Designing a minibinder against a hemerythrin-like protein

The target is a hemerythrin-like domain-containing protein from Gammaproteobacteria.

Target sequence: MSVKYTYWEWNNSLSLGISAIDSQHRRIVDYINELETARIANDKIGISQVLIGLIDYTMTHFAFEEELMQLGDYPYLNAHRQSHESFTKRINHYVEQHENGVDISRKLLSELKLWLSEHISRDDKHYVPYVKKCITQDWLSNTLAKFSTLNMFSLNN

Starting binder sequence: NLEKKAILLKIKMDVAQRNHEWMMEQAAQLIEEFENMSEKAAKRLIKFIERISKRFKKRFNKLERKYKKVKKELKKQ

A model of the two together, with the target as the first chain:
Amino acid sequence: MSVKYTYWEWNNSLSLGISAIDSQHRRIVDYINELETARIANDKIGISQVLIGLIDYTMTHFAFEEELMQLGDYPYLNAHRQSHESFTKRINHYVEQHENGVDISRKLLSELKLWLSEHISRDDKHYVPYVKKCITQDWLSNTLAKFSTLNMFSLNN
Amino acid sequence: NLEKKAILLKIKMDVAQRNHEWMMEQAAQLIEEFENMSEKAAKRLIKFIERISKRFKKRFNKLERKYKKVKKELKKQ
Repeated sequence: MSVKYTYWEWNNSLSLGISAIDSQHRRIVDYINELETARIANDKIGISQVLIGLIDYTMTHFAFEEELMQLGDYPYLNAHRQSHESFTKRINHYVEQHENGVDISRKLLSELKLWLSEHISRDDKHYVPYVKKCITQDWLSNTLAKFSTLNMFSLNN
Repeated sequence: NLEKKAILLKIKMDVAQRNHEWMMEQAAQLIEEFENMSEKAAKRLIKFIERISKRFKKRFNKLERKYKKVKKELKKQ
């Protein structure tokens, strides 16, 4: 063995200051570490579970970010969506290769860590002022009540 | 291999269910963090949450249909 894999540790330099988004990024970091754990164990079913979970979660996370960017009227939303779509296509390709028996988990780990570090540090930080400006604007007192009522109806069905 | 395909589809269904549950918890956290947002922004966020829930239901139903089709083909073997 030439190099030990170091698990990716969450640190505050990755924080955007929007707790829901920081939690989603942290969960993606957890998925990447779970993939390494499954790889070390040579657990082919576990690798499949983590890859499938990672792609589903990442696609939903990107949709969540894009809605926040739209909420904040972020002017570069279209370019940001294209970056998300490109990465999603790449991840889907790796999942397909794994389903066909190709071992790609080490290559995927390297690409995911690099992409996420650069994307968060460079691209995601640009939308933060737009979203935070929207958050700090005056708020009508009953908005949480409307969400709670709708959430109970939508989630329970 | 139809058996392997059925296992993978079942995994995808289970994962979709768990990620949906987690995302709804994150949406609740977002609402709490954004309690000072405008009424217009809150309505857009609520519609976003409805769209995510519908997307999950549509994706889960599609996976379930594929799973049932594979199970039917396995009976023919």

Every structure and every effect on binding described here is a computed prediction, not a measurement.

1. The first mutant of the binder is I31L+F48H+R55H. On binder helix 2, F48 rests against target F64 and E67, and R55 grazes target A63; I31, on helix 1, has no steady partner. The mutant underperforms the start in silico, so the start remains the working design. H48 hydrogen-bonds to target E67 and reaches Q70 and L71, but leaves F64. Losing that aromatic contact is a plausible cost, though F48H is not tested alone.

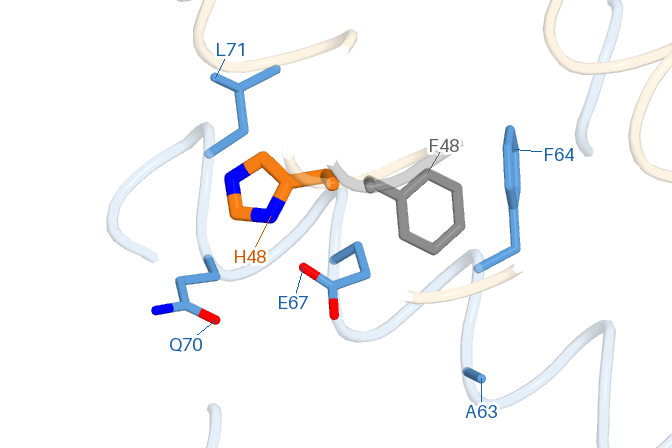
Binder F48H, with the old side chain in gray, the new one in orange, and target A63, F64, E67, Q70 and L71 in blue. Only one of the repeated predictions is pictured each time, with dashes for its possible hydrogen bonds; the text follows the consensus of the predictions, so the two can differ.

2. In N19A+E50L, binder N19 on helix 1 starts out against target Y57, hydrogen-bonded to Y31, D56 and the backbone of G53. Binder E50, on helix 2, makes no lasting contact. In silico, the pair underperforms by a wide margin, and the binder cannot be placed reliably. Alanine has no polar side chain, so the lost hydrogen bonds are the likelier cause.

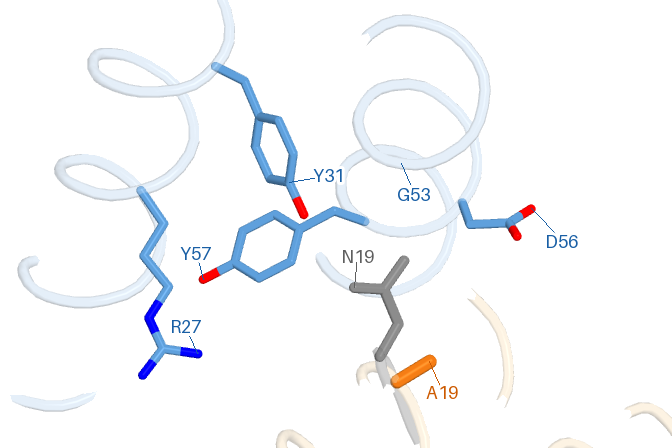
Binder N19A among target R27, Y31, G53, D56 and Y57.

3. I11N changes a helix 1 residue that leans on target Q49. This mutant underperforms in silico. Its position on the target is too uncertain to read contacts from, but polar asparagine may be a poor substitute for the hydrocarbon surface of isoleucine.

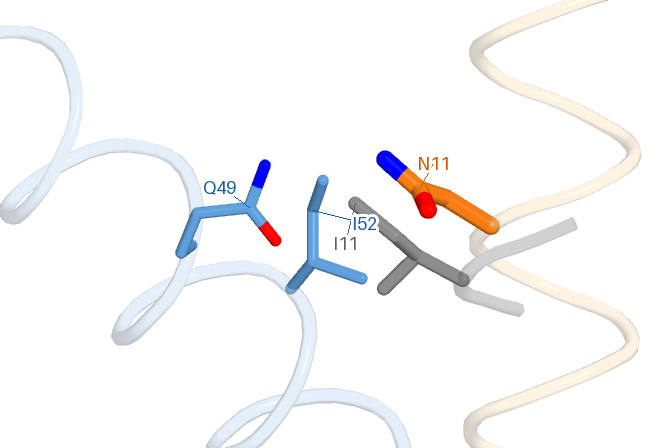
Binder I11N beside target Q49 and I52.

4. Q26E puts a negative charge on helix 1, where the glutamine touches target Q24. The mutant greatly outperforms the start in silico and becomes the working design. E26 hydrogen-bonds to target Q24 and Y57 and forms a salt bridge with R27, so a carboxylate appears well matched to these donors and the nearby positive charge. Salt bridges also appear from binder E25 to target R27 and from binder R44 to target E67.

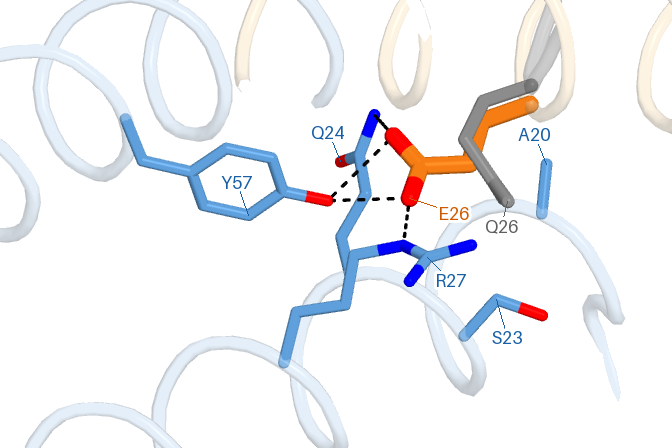
Binder Q26E with target A20, S23, Q24, R27 and Y57.

5. L30M+F34I+N36L alters the end of helix 1 and the following loop. Binder L30 contacts target A20, F64 and L68; binder F34 contacts target L68, V131, C134 and I135; and binder N36 meets target W139. The result underperforms severely in silico. The binder shifts, M30 and L36 make only glancing contacts, and I34 has no steady partner. This hydrophobic patch probably needs a particular shape, although the substitutions cannot be judged separately.

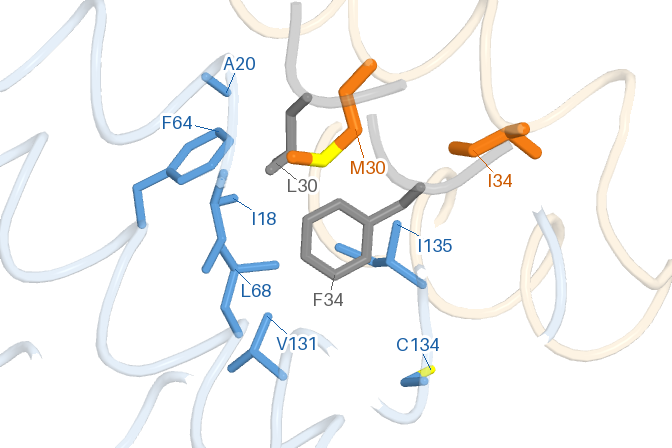
Binder L30M and F34I near target A20, F64, L68, V131, C134 and I135.

6. I52L exchanges isomers at a helix 2 position that touches target T60. In silico, it is on a par with the working design and is not kept. L52 adds contact with target F64 while binder F34 loses target L68, so small gains and losses may cancel.

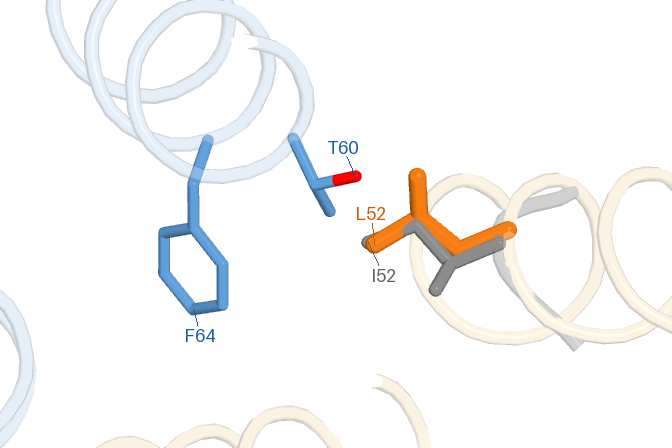
Binder I52L next to target T60 and F64.

7. W22F shrinks a helix 1 aromatic that lies against target R27, Y31 and Y57. It underperforms the working design in silico. F22 retains target R27 and Y57 but no longer reaches Y31, suggesting that the larger indole ring is needed to span this surface.

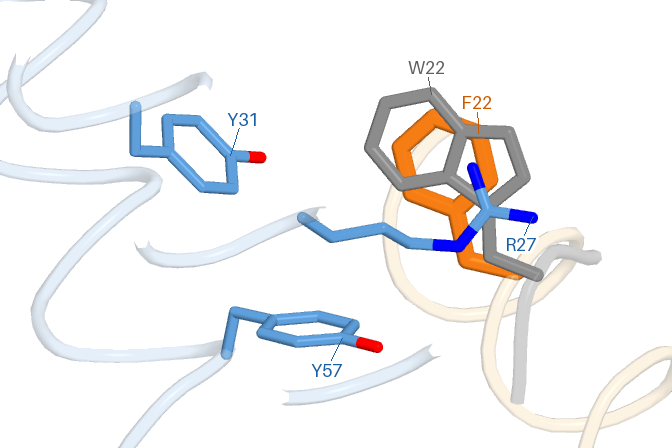
Binder W22F with target R27, Y31 and Y57.

8. Next comes Q29M+N36G. Binder Q29, on helix 1, touches target A20 and hydrogen-bonds to S23, while binder N36 rests on target W139. The pair outperforms in silico and is carried forward. M29 lies across target A20 and S23, G36 only brushes the target, and binder E26 trades its hydrogen bond to target Q24 for one to S23. Methionine packing or a more flexible loop could explain the gain.

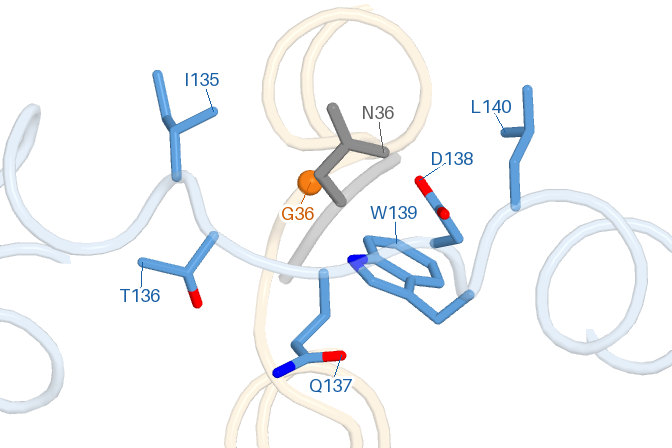
Binder N36G alongside the target stretch from I135 to L140.

9. I31L+R55M changes binder I31, which has no stable contact, and R55, which skims target M59 and T60. The mutant roughly matches the working design in silico and is set aside. Neither new residue engages the target. This tolerance points toward F48H as the liability in mutant 1, although position 55 carries histidine there.

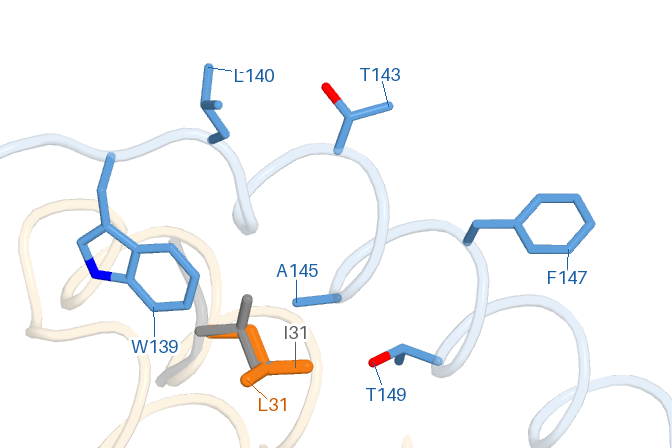
Binder I31L with target W139, L140, T143 and F147.

10. V15Y+R18W+F48Y introduces aromatic residues on both helices. Binder V15 sits against target I52 and G53, binder R18 hydrogen-bonds to target Y31, and binder F48 covers target A63, F64 and E67. The combination underperforms heavily in silico, and no dependable binding arrangement emerges. Crowding by the larger side chains is possible, but there are no contacts to confirm it.

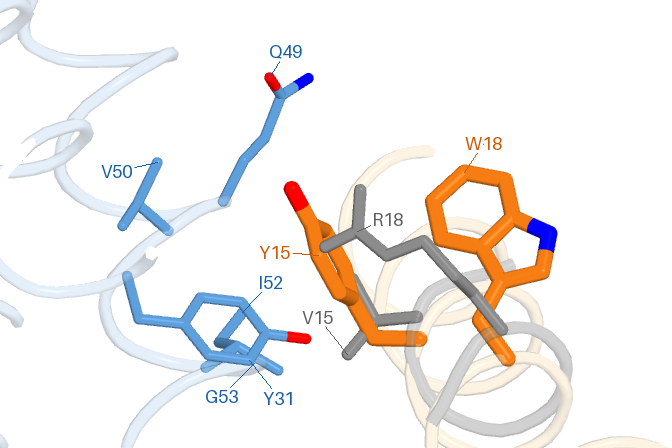
Binder V15Y and R18W near target Y31, Q49, I52 and G53.

11. I31N+E33I changes helix 1, where I31 lacks a regular partner and E33 touches target I18 and S19, hydrogen-bonding to the S19 backbone. In silico, this mutant underperforms sharply. The binder moves: N31 hydrogen-bonds to target S141, I33 meets target I18 and V131, and binder F34 and R51 lose target I135 and E67, respectively. Removing the backbone hydrogen bond may release an anchor, though N31 could also drive the shift.

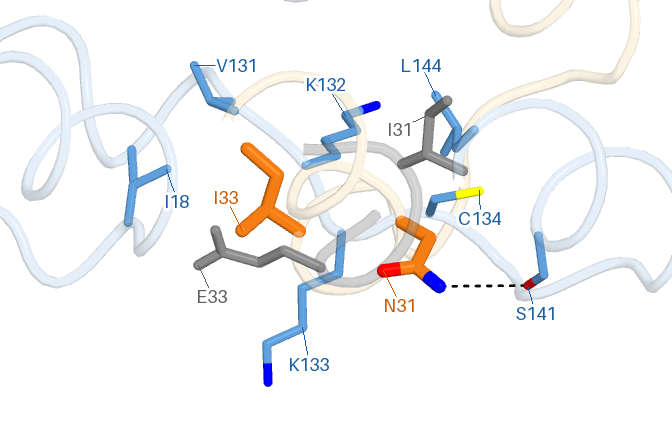
Binder E33I and I31N, with the old binder overlaid on the new pose, near target I18, V131, C134 and S141.

12. F34L removes a ring at the end of helix 1 that now contacts target V131 and I135. Performance in silico is essentially unchanged, and F34 stays. L34 still reaches target I135, which may be enough. Isoleucine loses that contact in mutant 5, but other substitutions accompany it there.

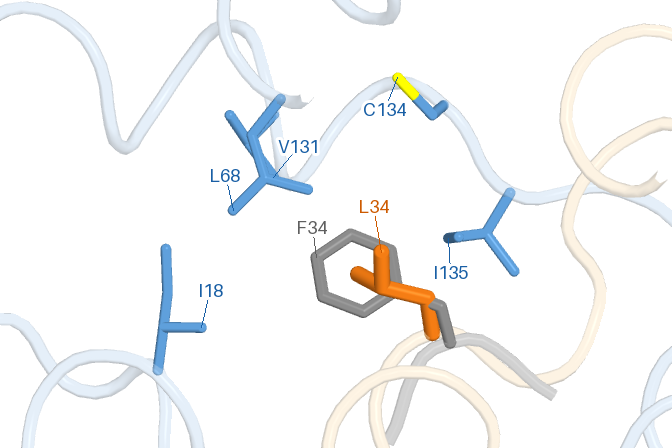
Binder F34L among target I18, L68, V131, C134 and I135.

13. I11E places a charge at the helix 1 position that rests on target Q49. The mutant underperforms in silico. E11 makes only faint contact with target I45 and Q49. Taken with I11N, this suggests that the position favors nonpolar packing even though its partner is a polar residue.

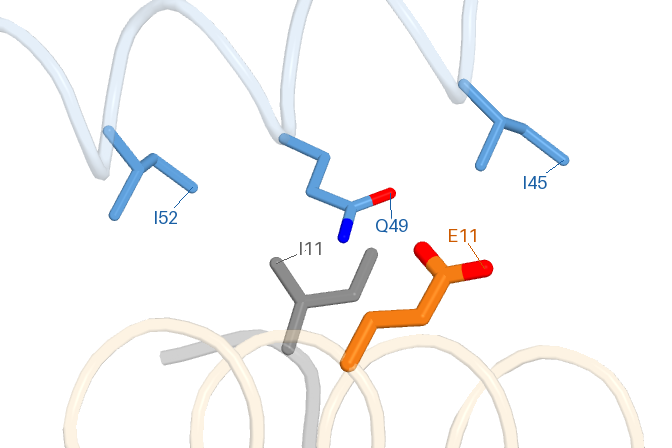
Binder I11E beside target I45, Q49 and I52.

14. In I31L+E50Q+K57T, binder I31 and E50 have no persistent contacts, and K57 on helix 2 just grazes target N157. The mutant runs about level with the working design in silico and is not adopted. None of the new side chains holds on to the target, which probably explains the indifference.

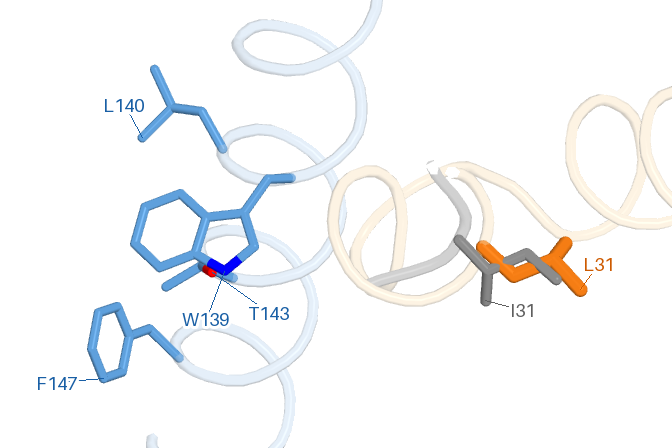
Binder I31L near target W139, L140, T143 and F147.

15. A16L+M23A+A41K redistributes bulk. Binder A16 (helix 1) and A41 (helix 2) lightly touch target D56 and L71, respectively, while binder M23 (helix 1) contacts target Q24, Y57, T60, H61 and F64. Outperforming in silico, this mutant becomes the working design. L16 presses against target D56, and A23 keeps only target F64. K41 lies along target L71 and C134, hydrogen-bonding to the L71 backbone. The new contacts may outweigh those lost, or alanine may relieve crowding; no single substitution can be credited.

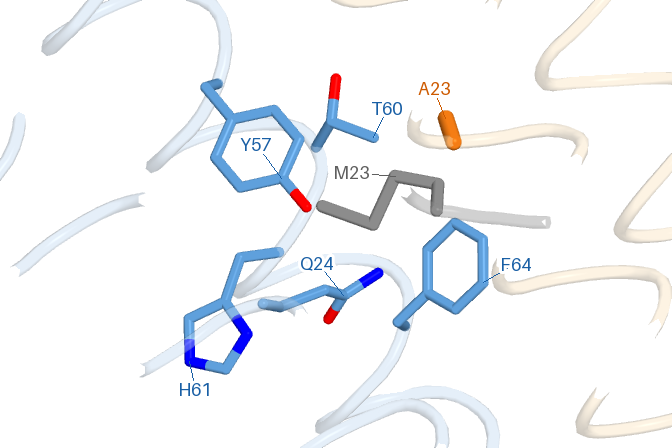
Binder M23A with target Q24, Y57, T60, H61 and F64.

16. R44K+R51N+R59K replaces arginines on helix 2. Binder R44 and R51 form salt bridges with target E67, and binder R59 with target D56; R44 also engages target Q70 and L71. In silico there is little difference, and the arginines are retained. The binder shifts, with K59 preserving its bridge, K44 keeping only target L71, and N51 disengaged. The bridges to target E67 seem dispensable, perhaps offset by a new hydrogen bond from the binder S38 backbone to target D138.

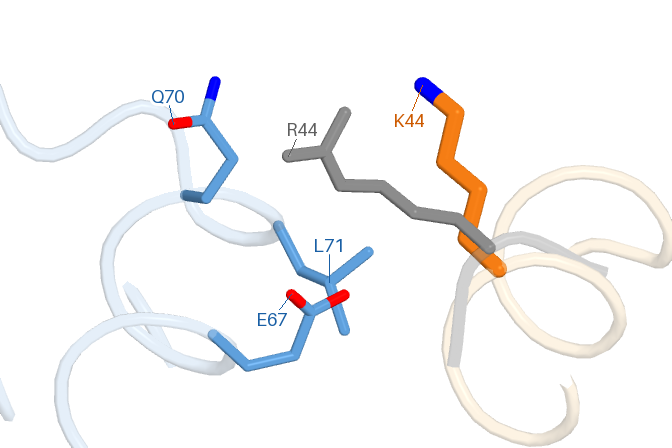
Binder R44K beside target E67, Q70 and L71.

17. K12M+V15L+L45W spans both helices. Binder K12 touches target I52 and pairs with E99, binder V15 sits on target I52 and G53, and binder L45 meets target L71. The mutant underperforms in silico. W45 spreads over target F64, E67, L68 and L71, but M12 loses the salt bridge and L15 moves to target Q49. The helix 1 losses may outweigh the added packing.

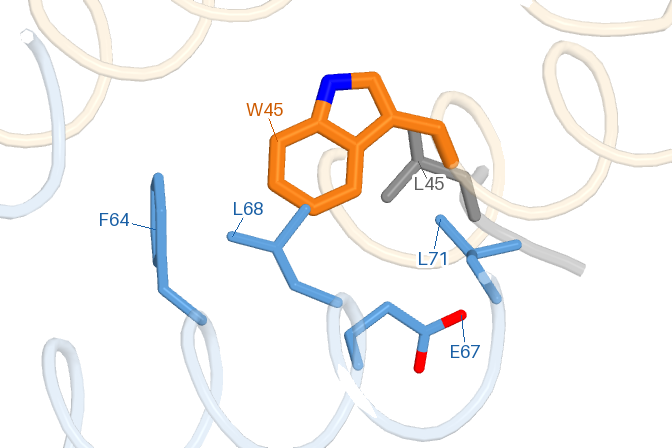
Binder L45W with target F64, E67, L68 and L71.

The best design overall is mutant 15, which carries A16L+M23A+Q26E+Q29M+N36G+A41K and far outperforms the start in silico, with a confidently predicted interface.

Final binder sequence: NLEKKAILLKIKMDVLQRNHEWAMEEAAMLIEEFEGMSEKKAKRLIKFIERISKRFKKRFNKLERKYKKVKKELKKQ

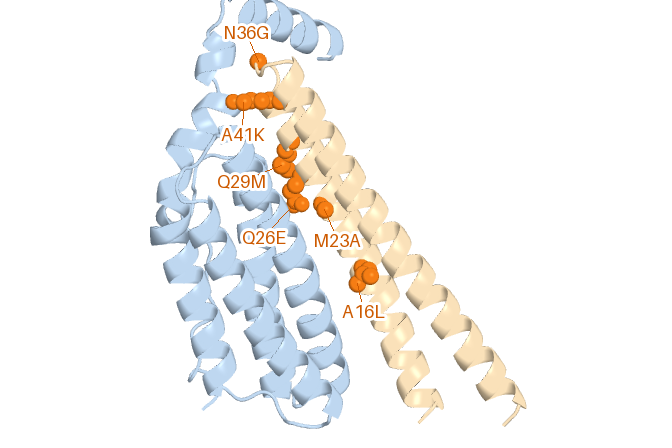
The whole final complex, with the target in pale blue, the binder in pale orange, and side chains that differ from the start as orange spheres.

The predictions favor an interface carried mainly by binder helix 1. Single substitutions give the clearest lessons: glutamate at 26 facing target R27 and Y57, tryptophan at 22 reaching target Y31, and a nonpolar residue at 11 against target Q49. At binder position 34, phenylalanine and leucine serve about equally.

Combined substitutions suggest, less firmly, keeping binder N19 and E33 for their hydrogen bonds, K12 for its salt bridge, a compact V15, and hydrophobic L30 and F48 around target F64. Binder M29 with G36, and L16 with A23 and K41, are favored as groups. Binder positions 31, 50, 55 and 57 tolerate some change, as do the arginines at 44, 51 and 59.

For predicted binding, the changes to avoid are polar residues at binder position 11 and a smaller ring at 22, and probably also extra bulk at 15 and 18, nonpolar residues at 19 and 33, and reshaping 30, 34 and 36 together.